Biochemist: A tryptophan near the C-terminus marks one end of this site on SKP1-like protein 1A from Arabidopsis thaliana.

The target is: MSAKKIVLKSSDGESFEVEEAVALESQTIAHMVEDDCVDNGVPLPNVTSKILAKVIEYCKRHVEAAASKAEAVEGAATSDDDLKAWDADFMKIDQATLFELILAANYLNIKNLLDLTCQTVADMIKGKTPEEIRTTFNIKNDFTPEEEEEVRRENQWAFE

The starting minibinder is: MSLYEELREFIKKDPELKKYAKEALEIAFELAEFFPGVDPETRLVIMKHLFKKIVKVIEEEAQQ

Co-folded model of the target and the binder:
Amino acid sequence: MSAKKIVLKSSDGESFEVEEAVALESQTIAHMVEDDCVDNGVPLPNVTSKILAKVIEYCKRHVEAAASKAEAVEGAATSDDDLKAWDADFMKIDQATLFELILAANYLNIKNLLDLTCQTVADMIKGKTPEEIRTTFNIKNDFTPEEEEEVRRENQWAFE
Amino acid sequence: MSLYEELREFIKKDPELKKYAKEALEIAFELAEFFPGVDPETRLVIMKHLFKKIVKVIEEEAQQ
């Protein structure tokens, strides 16, 4: 008898069969499993197959890392540095994918992934001015001059 | 309530966030535009999380 499998269905119609432990990295999916609502697969209408594949890849590596650590004898090395290096390599993705992962991690309530992706964004902006950030992310400022002045005025307390 | 108003109230509740609020608010507003079409509640949750990370980065730079 193999371990229990959960079928995840992406917004664009692909099915992914994963180990239950992998699926339970998502608290959103865990609640659906708890409610026994998974007989026909767990629909994820807000996550495309491309992004879901990345989420599954992350969750699988972290479940494997947790299992390996649990098997380690006290004093024997299971290197957390290997997982940190894997996470860093995992974040070598384009910016559009990074922001899609933020949305997915939030929707699926995968705290570790949300933390990793948001930290990656913060590291990318380290030491940059607002203008440099707009250039880095190709963002257009949608505020009118009036809106910008209102923000500055209402945040006068922050400038003291 | 607008995203801006909710972020302002979030910052006011934490003295450490207020200390770096000017820089962090400017950055947070630039990044909020990266999520067009996302519902306001989801944008707010994400922006609060990002804002905390950004403040930590700014704080570490200021203490060097």

How do they meet?

Structural biologist: The structures all come from models, and the outcomes are computed from them rather than measured. The binder's first helix lies against that tryptophan, W157, its second runs past target F143 and F137, and its third covers target I102 and C118. Residues numbered up to 64 here are the binder's, and higher numbers are the target's.

Biochemist: What does E to K at position 33 do?

Structural biologist: It is predicted to be strongly beneficial. In helix 2, E33 hydrogen-bonds to the backbone of D142 but puts two negative charges close together. K33 rests against N141 and F143 and forms a salt bridge with E148, so replacing repulsion with attraction probably explains the gain. This becomes the parent sequence for further swaps.

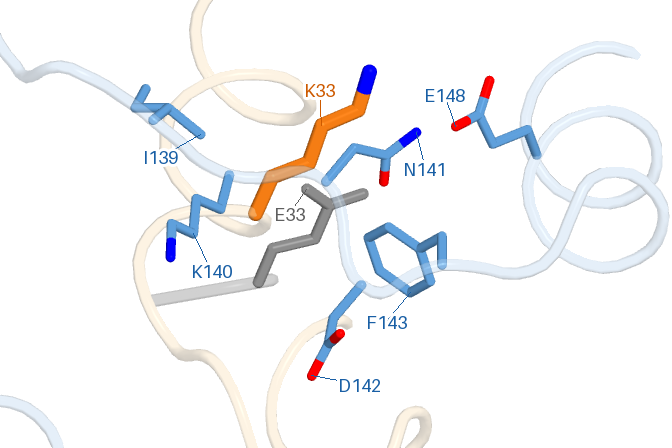
E to K at position 33 near target D142 and E148, with the old side chain gray, the new one orange and target residues blue. In every panel, a dashed line is a polar contact in that particular model; the discussion ignores those that don't recur across predictions.

Biochemist: And F to K at position 34, next door?

Structural biologist: The prediction is neutral, so the parent sequence stays. Lysine keeps the ring's contacts with F99, F137 and I139 and adds a hydrogen bond to the F137 backbone. Its long hydrocarbon stem may stand in for the ring.

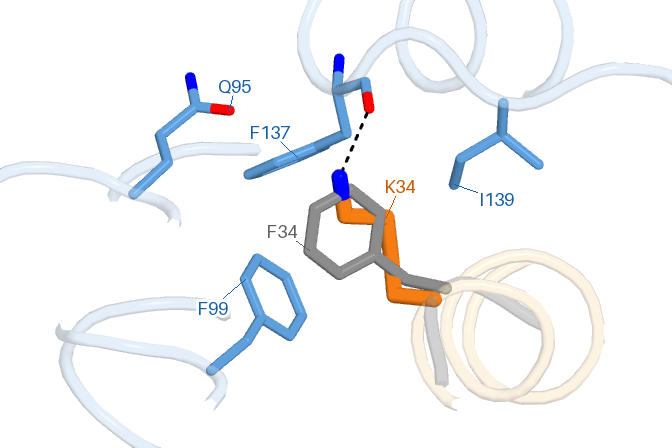
F to K at position 34, with target F99, F137 and I139.

Biochemist: What about V to N at position 45, in helix 3?

Structural biologist: That design is predicted to bind worse. Valine only grazes N106, whereas asparagine hydrogen-bonds to it. Elsewhere L25 loses F159 and helix 1 gains contacts, leaving no clear explanation.

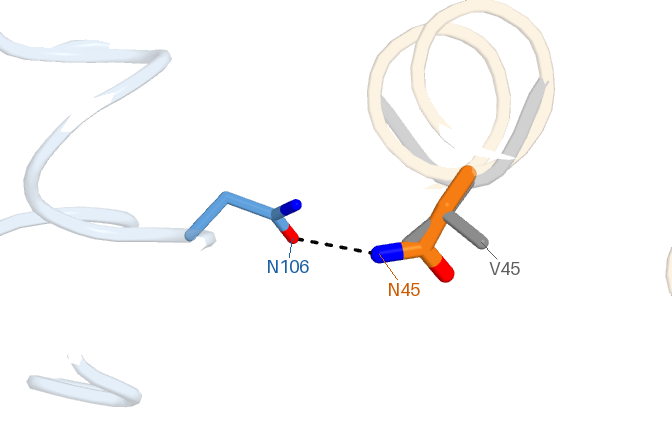
V to N at position 45, beside target N106.

Biochemist: Suppose we combine Y to R at position 4, F to K at position 34 and R to I at position 43?

Structural biologist: Together they are predicted to be neutral and aren't kept. In helix 1, R4 adds a salt bridge to E154, which tyrosine simply leans on. K34 again bonds to the F137 backbone, while I43 keeps F143 but loses arginine's hydrogen bond to D142. Gains and losses may cancel.

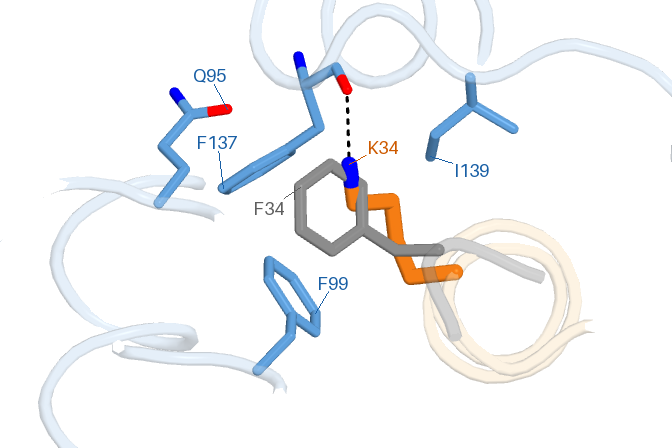
The F to K swap at position 34, among target F99, F137 and I139.

Biochemist: And Y to R at position 4, F to L at position 29 and V to N at position 45?

Structural biologist: This step is predicted to be deleterious. R4 pairs with E150 and E154, and N45 bonds to N106, but the smaller L29 in helix 2 retains only F143, losing E148 and V151. That lost packing may matter, though N45 alone is already unfavorable in this parent sequence.

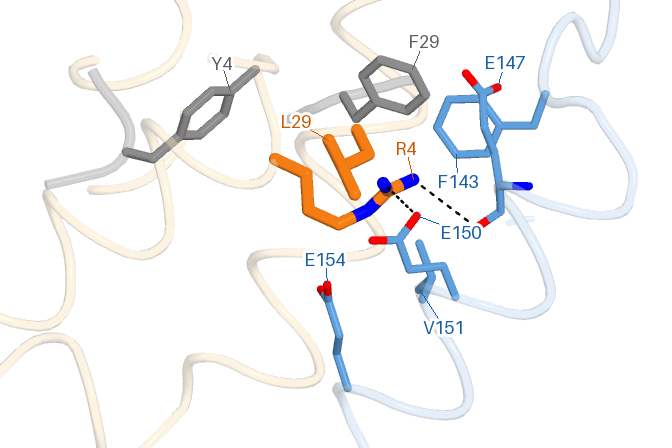
Y to R at position 4 and F to L at position 29 near target F143, V151 and E154, with the old binder laid onto the new pose.

Biochemist: How about Y to R at position 4, E to I at position 30 and F to K at position 34?

Structural biologist: The design is predicted to bind slightly better, and all three enter the parent sequence. Position 30, in helix 2, trades a salt bridge with R134 for packing against P130, R134 and I139. R4 pairs with E154, and K34 bonds to the F137 backbone. Isoleucine's nonpolar fit is a plausible contributor, but no variant isolates it.

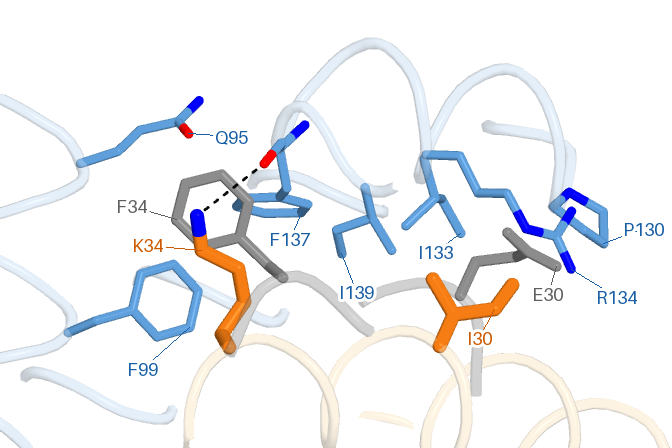
E to I at position 30 and F to K at position 34, with target P130, R134, F137 and I139.

Biochemist: What follows from E to M at position 26, I to T at position 46 and L to F at position 50?

Structural biologist: Worse binding is predicted. M26 in helix 2 touches R152 instead of P130. In helix 3, T46 hydrogen-bonds to N106 but gives up isoleucine's packing with I102 and L103, while F50 adds I102 to leucine's C118 and V121. A small polar residue may suit this greasy patch poorly, though any of the swaps could be responsible.

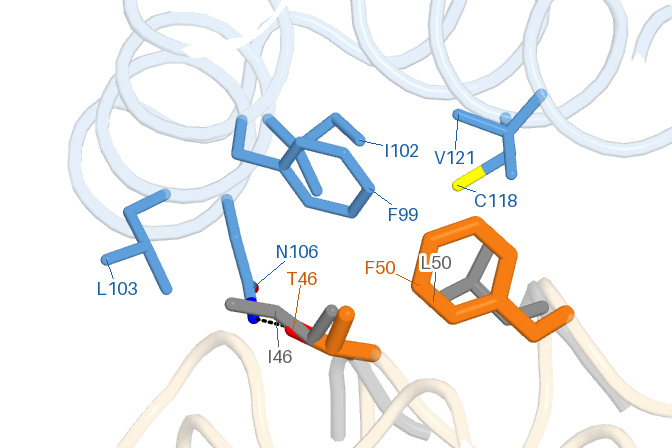
I to T at position 46 and L to F at position 50, facing target I102, L103, N106, C118 and V121.

Biochemist: Take R to T at position 4, R to H at position 8 and K to N at position 33.

Structural biologist: Those are predicted to be neutral, leaving the parent sequence unchanged. T4 and N33 exchange their predecessors' salt bridges, to E154 and now D142, for hydrogen bonds to the target backbone. H8 lies against W157 as arginine does. Avoiding a negative charge at position 33 may matter more than supplying a positive one.

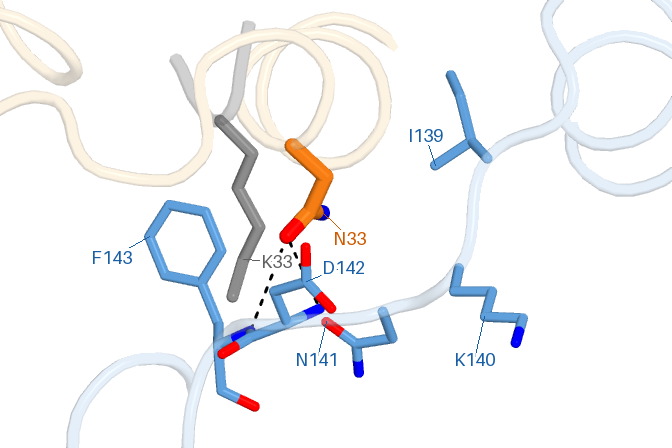
K to N at position 33, along the target loop from I139 to F143.

Biochemist: And R to I at position 8, K to R at position 18 and V to P at position 45?

Structural biologist: They are predicted to be deleterious. I8 still meets W157, but R18, in the first loop, loses lysine's bond to the E160 backbone and most of its contact with A158. Proline, like valine, hardly reaches N106. It could disturb helix 3, although its effect can't be separated here.

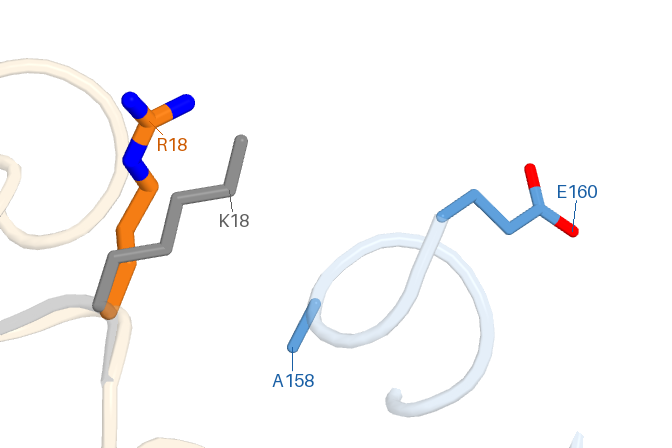
K to R at position 18, near target A158 and E160.

Biochemist: What of K to L at position 34, V to N at position 45 and K to E at position 53?

Structural biologist: Predicted binding is about the same, so none is retained. L34 keeps lysine's packing without its backbone bond, and N45 bonds to N106. In helix 3, E53 still touches C118 and Q119 but brings a like charge near D115, with no evident net cost.

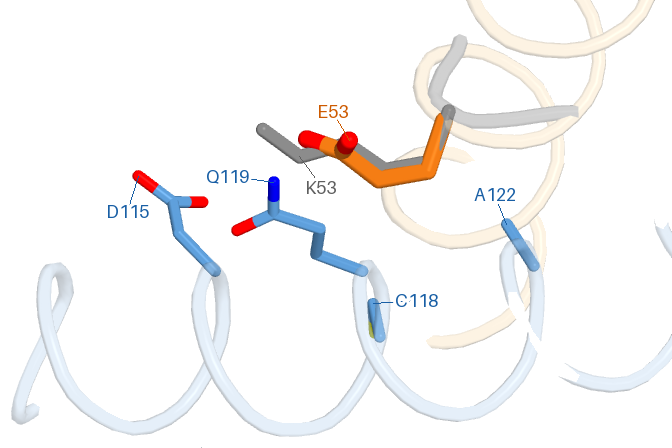
K to E at position 53, with target D115, C118 and Q119.

Biochemist: Then R to N at position 4, K to W at position 22 and V to Y at position 38?

Structural biologist: This step is also predicted to be neutral, and the parent sequence stands. N4 replaces the salt bridge with hydrogen bonds to W157 and the E154 backbone. W22 in helix 2 keeps F159 and trades N155 for V151 and R152, while Y38 in the second loop meets L103 just as valine does. The extra bulk brings no apparent advantage.

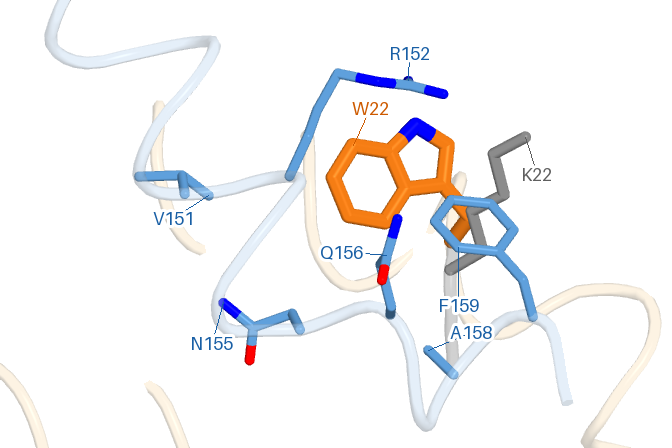
K to W at position 22, near target V151, R152 and F159.

Biochemist: How do R to F at position 8, I to Y at position 30 and V to H at position 45 fare?

Structural biologist: That variant is predicted to bind worse. Y30 trades I139 for F143 and hydrogen-bonds to R134, and H45 bonds to N106. F8 and the unchanged I11 both leave W157 and meet F159. The contacts don't single out a cause.

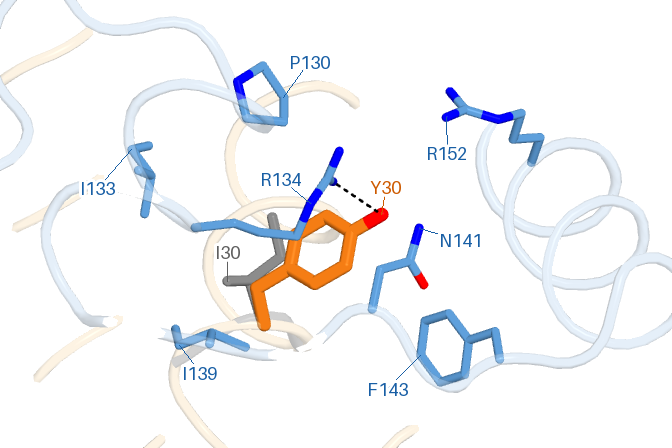
I to Y at position 30, with target P130, R134, I139 and F143.

Biochemist: And R to I at position 8, T to Q at position 42 and K to E at position 53?

Structural biologist: The set is predicted to be neutral and isn't carried forward. Position 8 shifts from W157 to A158 and F159, so leaving the tryptophan isn't always costly. In helix 3, where threonine only brushes N106, Q42 bonds to it through its own backbone and also to the backbone of L103. E53 again sits near D115.

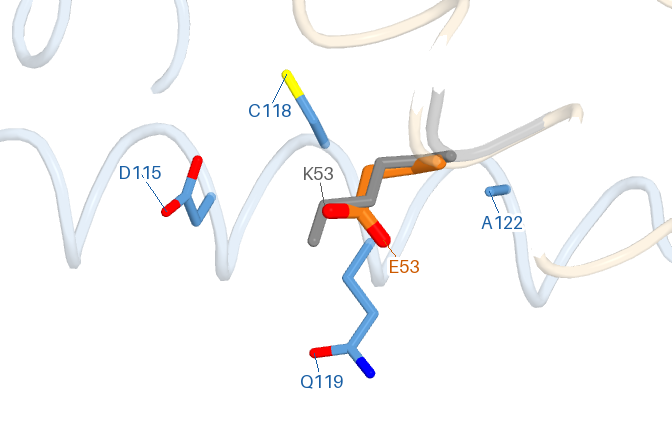
K to E at position 53, beside target D115, C118, Q119 and A122.

Biochemist: What happens with L to Q at position 7, H to F at position 49 and K to L at position 53?

Structural biologist: They are predicted to be strongly deleterious. In the parent sequence, L7 in helix 1 has no consistent target contact, while in helix 3 H49 meets L114 and K53 lies along D115, C118 and Q119. The variant can't be placed reliably on the target, so its contacts are unknown. Either the binder's fold or its interface might suffer.

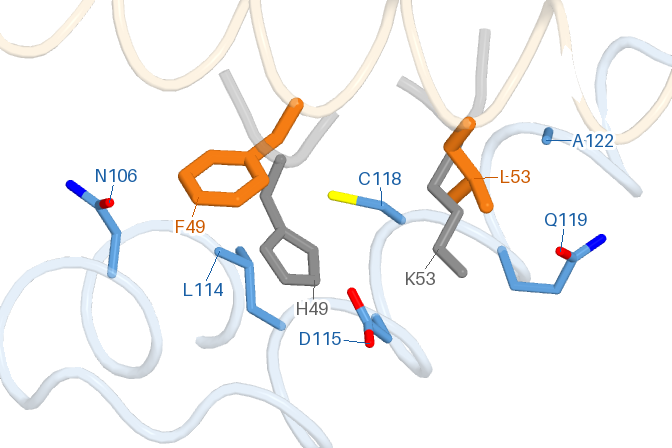
H to F at position 49 and K to L at position 53, with target L114, D115, C118 and Q119.

Biochemist: What about K to R at position 18, T to Q at position 42 and V to N at position 45?

Structural biologist: Slightly better binding is predicted, making this the parent sequence. R18 loses the E160 bond and only skims A158, but the backbone of Q42 and the new N45 both hydrogen-bond to N106, replacing marginal contacts. Since N45 makes that bond in unfavorable designs too, its value seems to depend on the surrounding sequence.

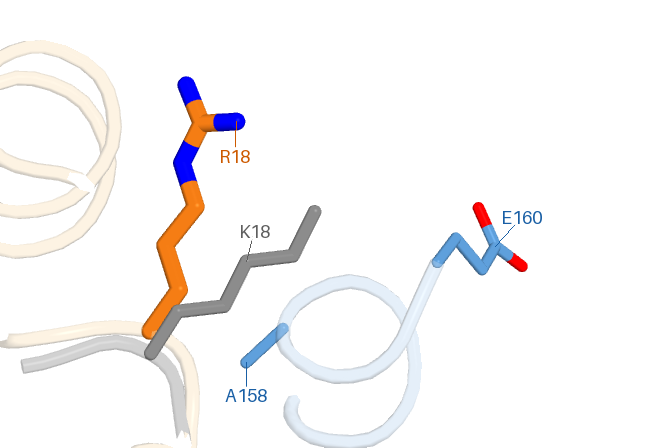
K to R at position 18, with target A158 and E160.

Biochemist: And R to M at position 8, K to N at position 34 and H to K at position 49?

Structural biologist: That step is predicted to be deleterious. M8 keeps W157 but loses the salt bridge and hydrogen bond to E154, and the shorter N34 loses the F137 backbone bond. K49 leaves L114 for C118 and a salt bridge with D115, which may not repay those losses.

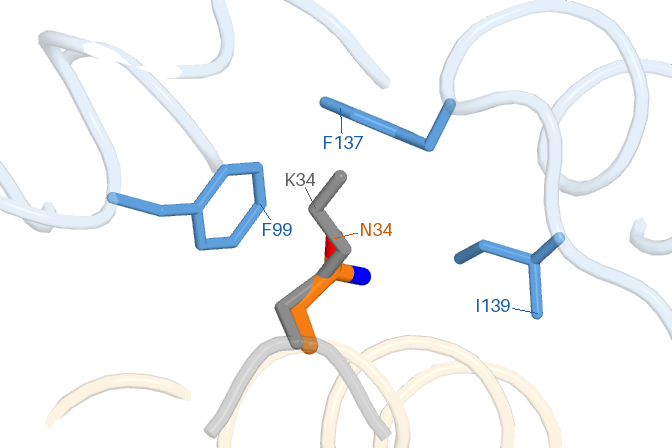
K to N at position 34, near target F99, F137 and I139.

Biochemist: Which design is best overall?

Structural biologist: The one carrying R4, R18, I30, K33, K34, Q42 and N45. It is predicted to bind far better than the start, with a confidently modelled interface.

Its sequence is: MSLREELREFIKKDPELRKYAKEALEIAFILAKKFPGVDPEQRLNIMKHLFKKIVKVIEEEAQQ

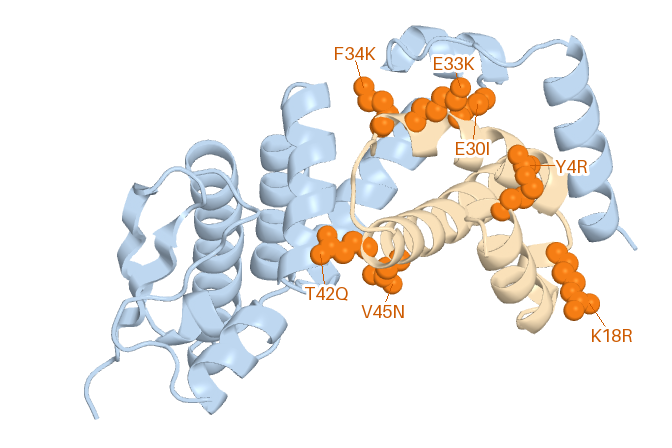
The final complex, with the target pale blue, the binder pale orange and side chains that differ from the start as orange spheres.

Biochemist: So what does this target want from a binder?

Structural biologist: The predictions favor a broad nonpolar face with polar edges. I27, I30 and L31 cover the region around I125, P130 and F137. F35, V38 and I46 meet L103 and its neighbors, L50 meets C118 and V121, and I11 meets W157. Several of these are never varied, so their support comes from contacts alone.

The clearest preference is lysine over glutamate at position 33, near acidic D142 and E148. Position 34 accepts phenylalanine, lysine or leucine, all offering hydrocarbon to F99 and I139. Arginines at 4 and 8 complement E154 but appear replaceable, and amides at 42 and 45 near N106 are favored only in combination.

The predictions argue against an acid at 33 and against assuming that an added hydrogen bond helps. More tentatively, because the swaps come in groups, they discourage shrinking F29 or I46, putting proline in helix 3, and making both 49 and 53 hydrophobic.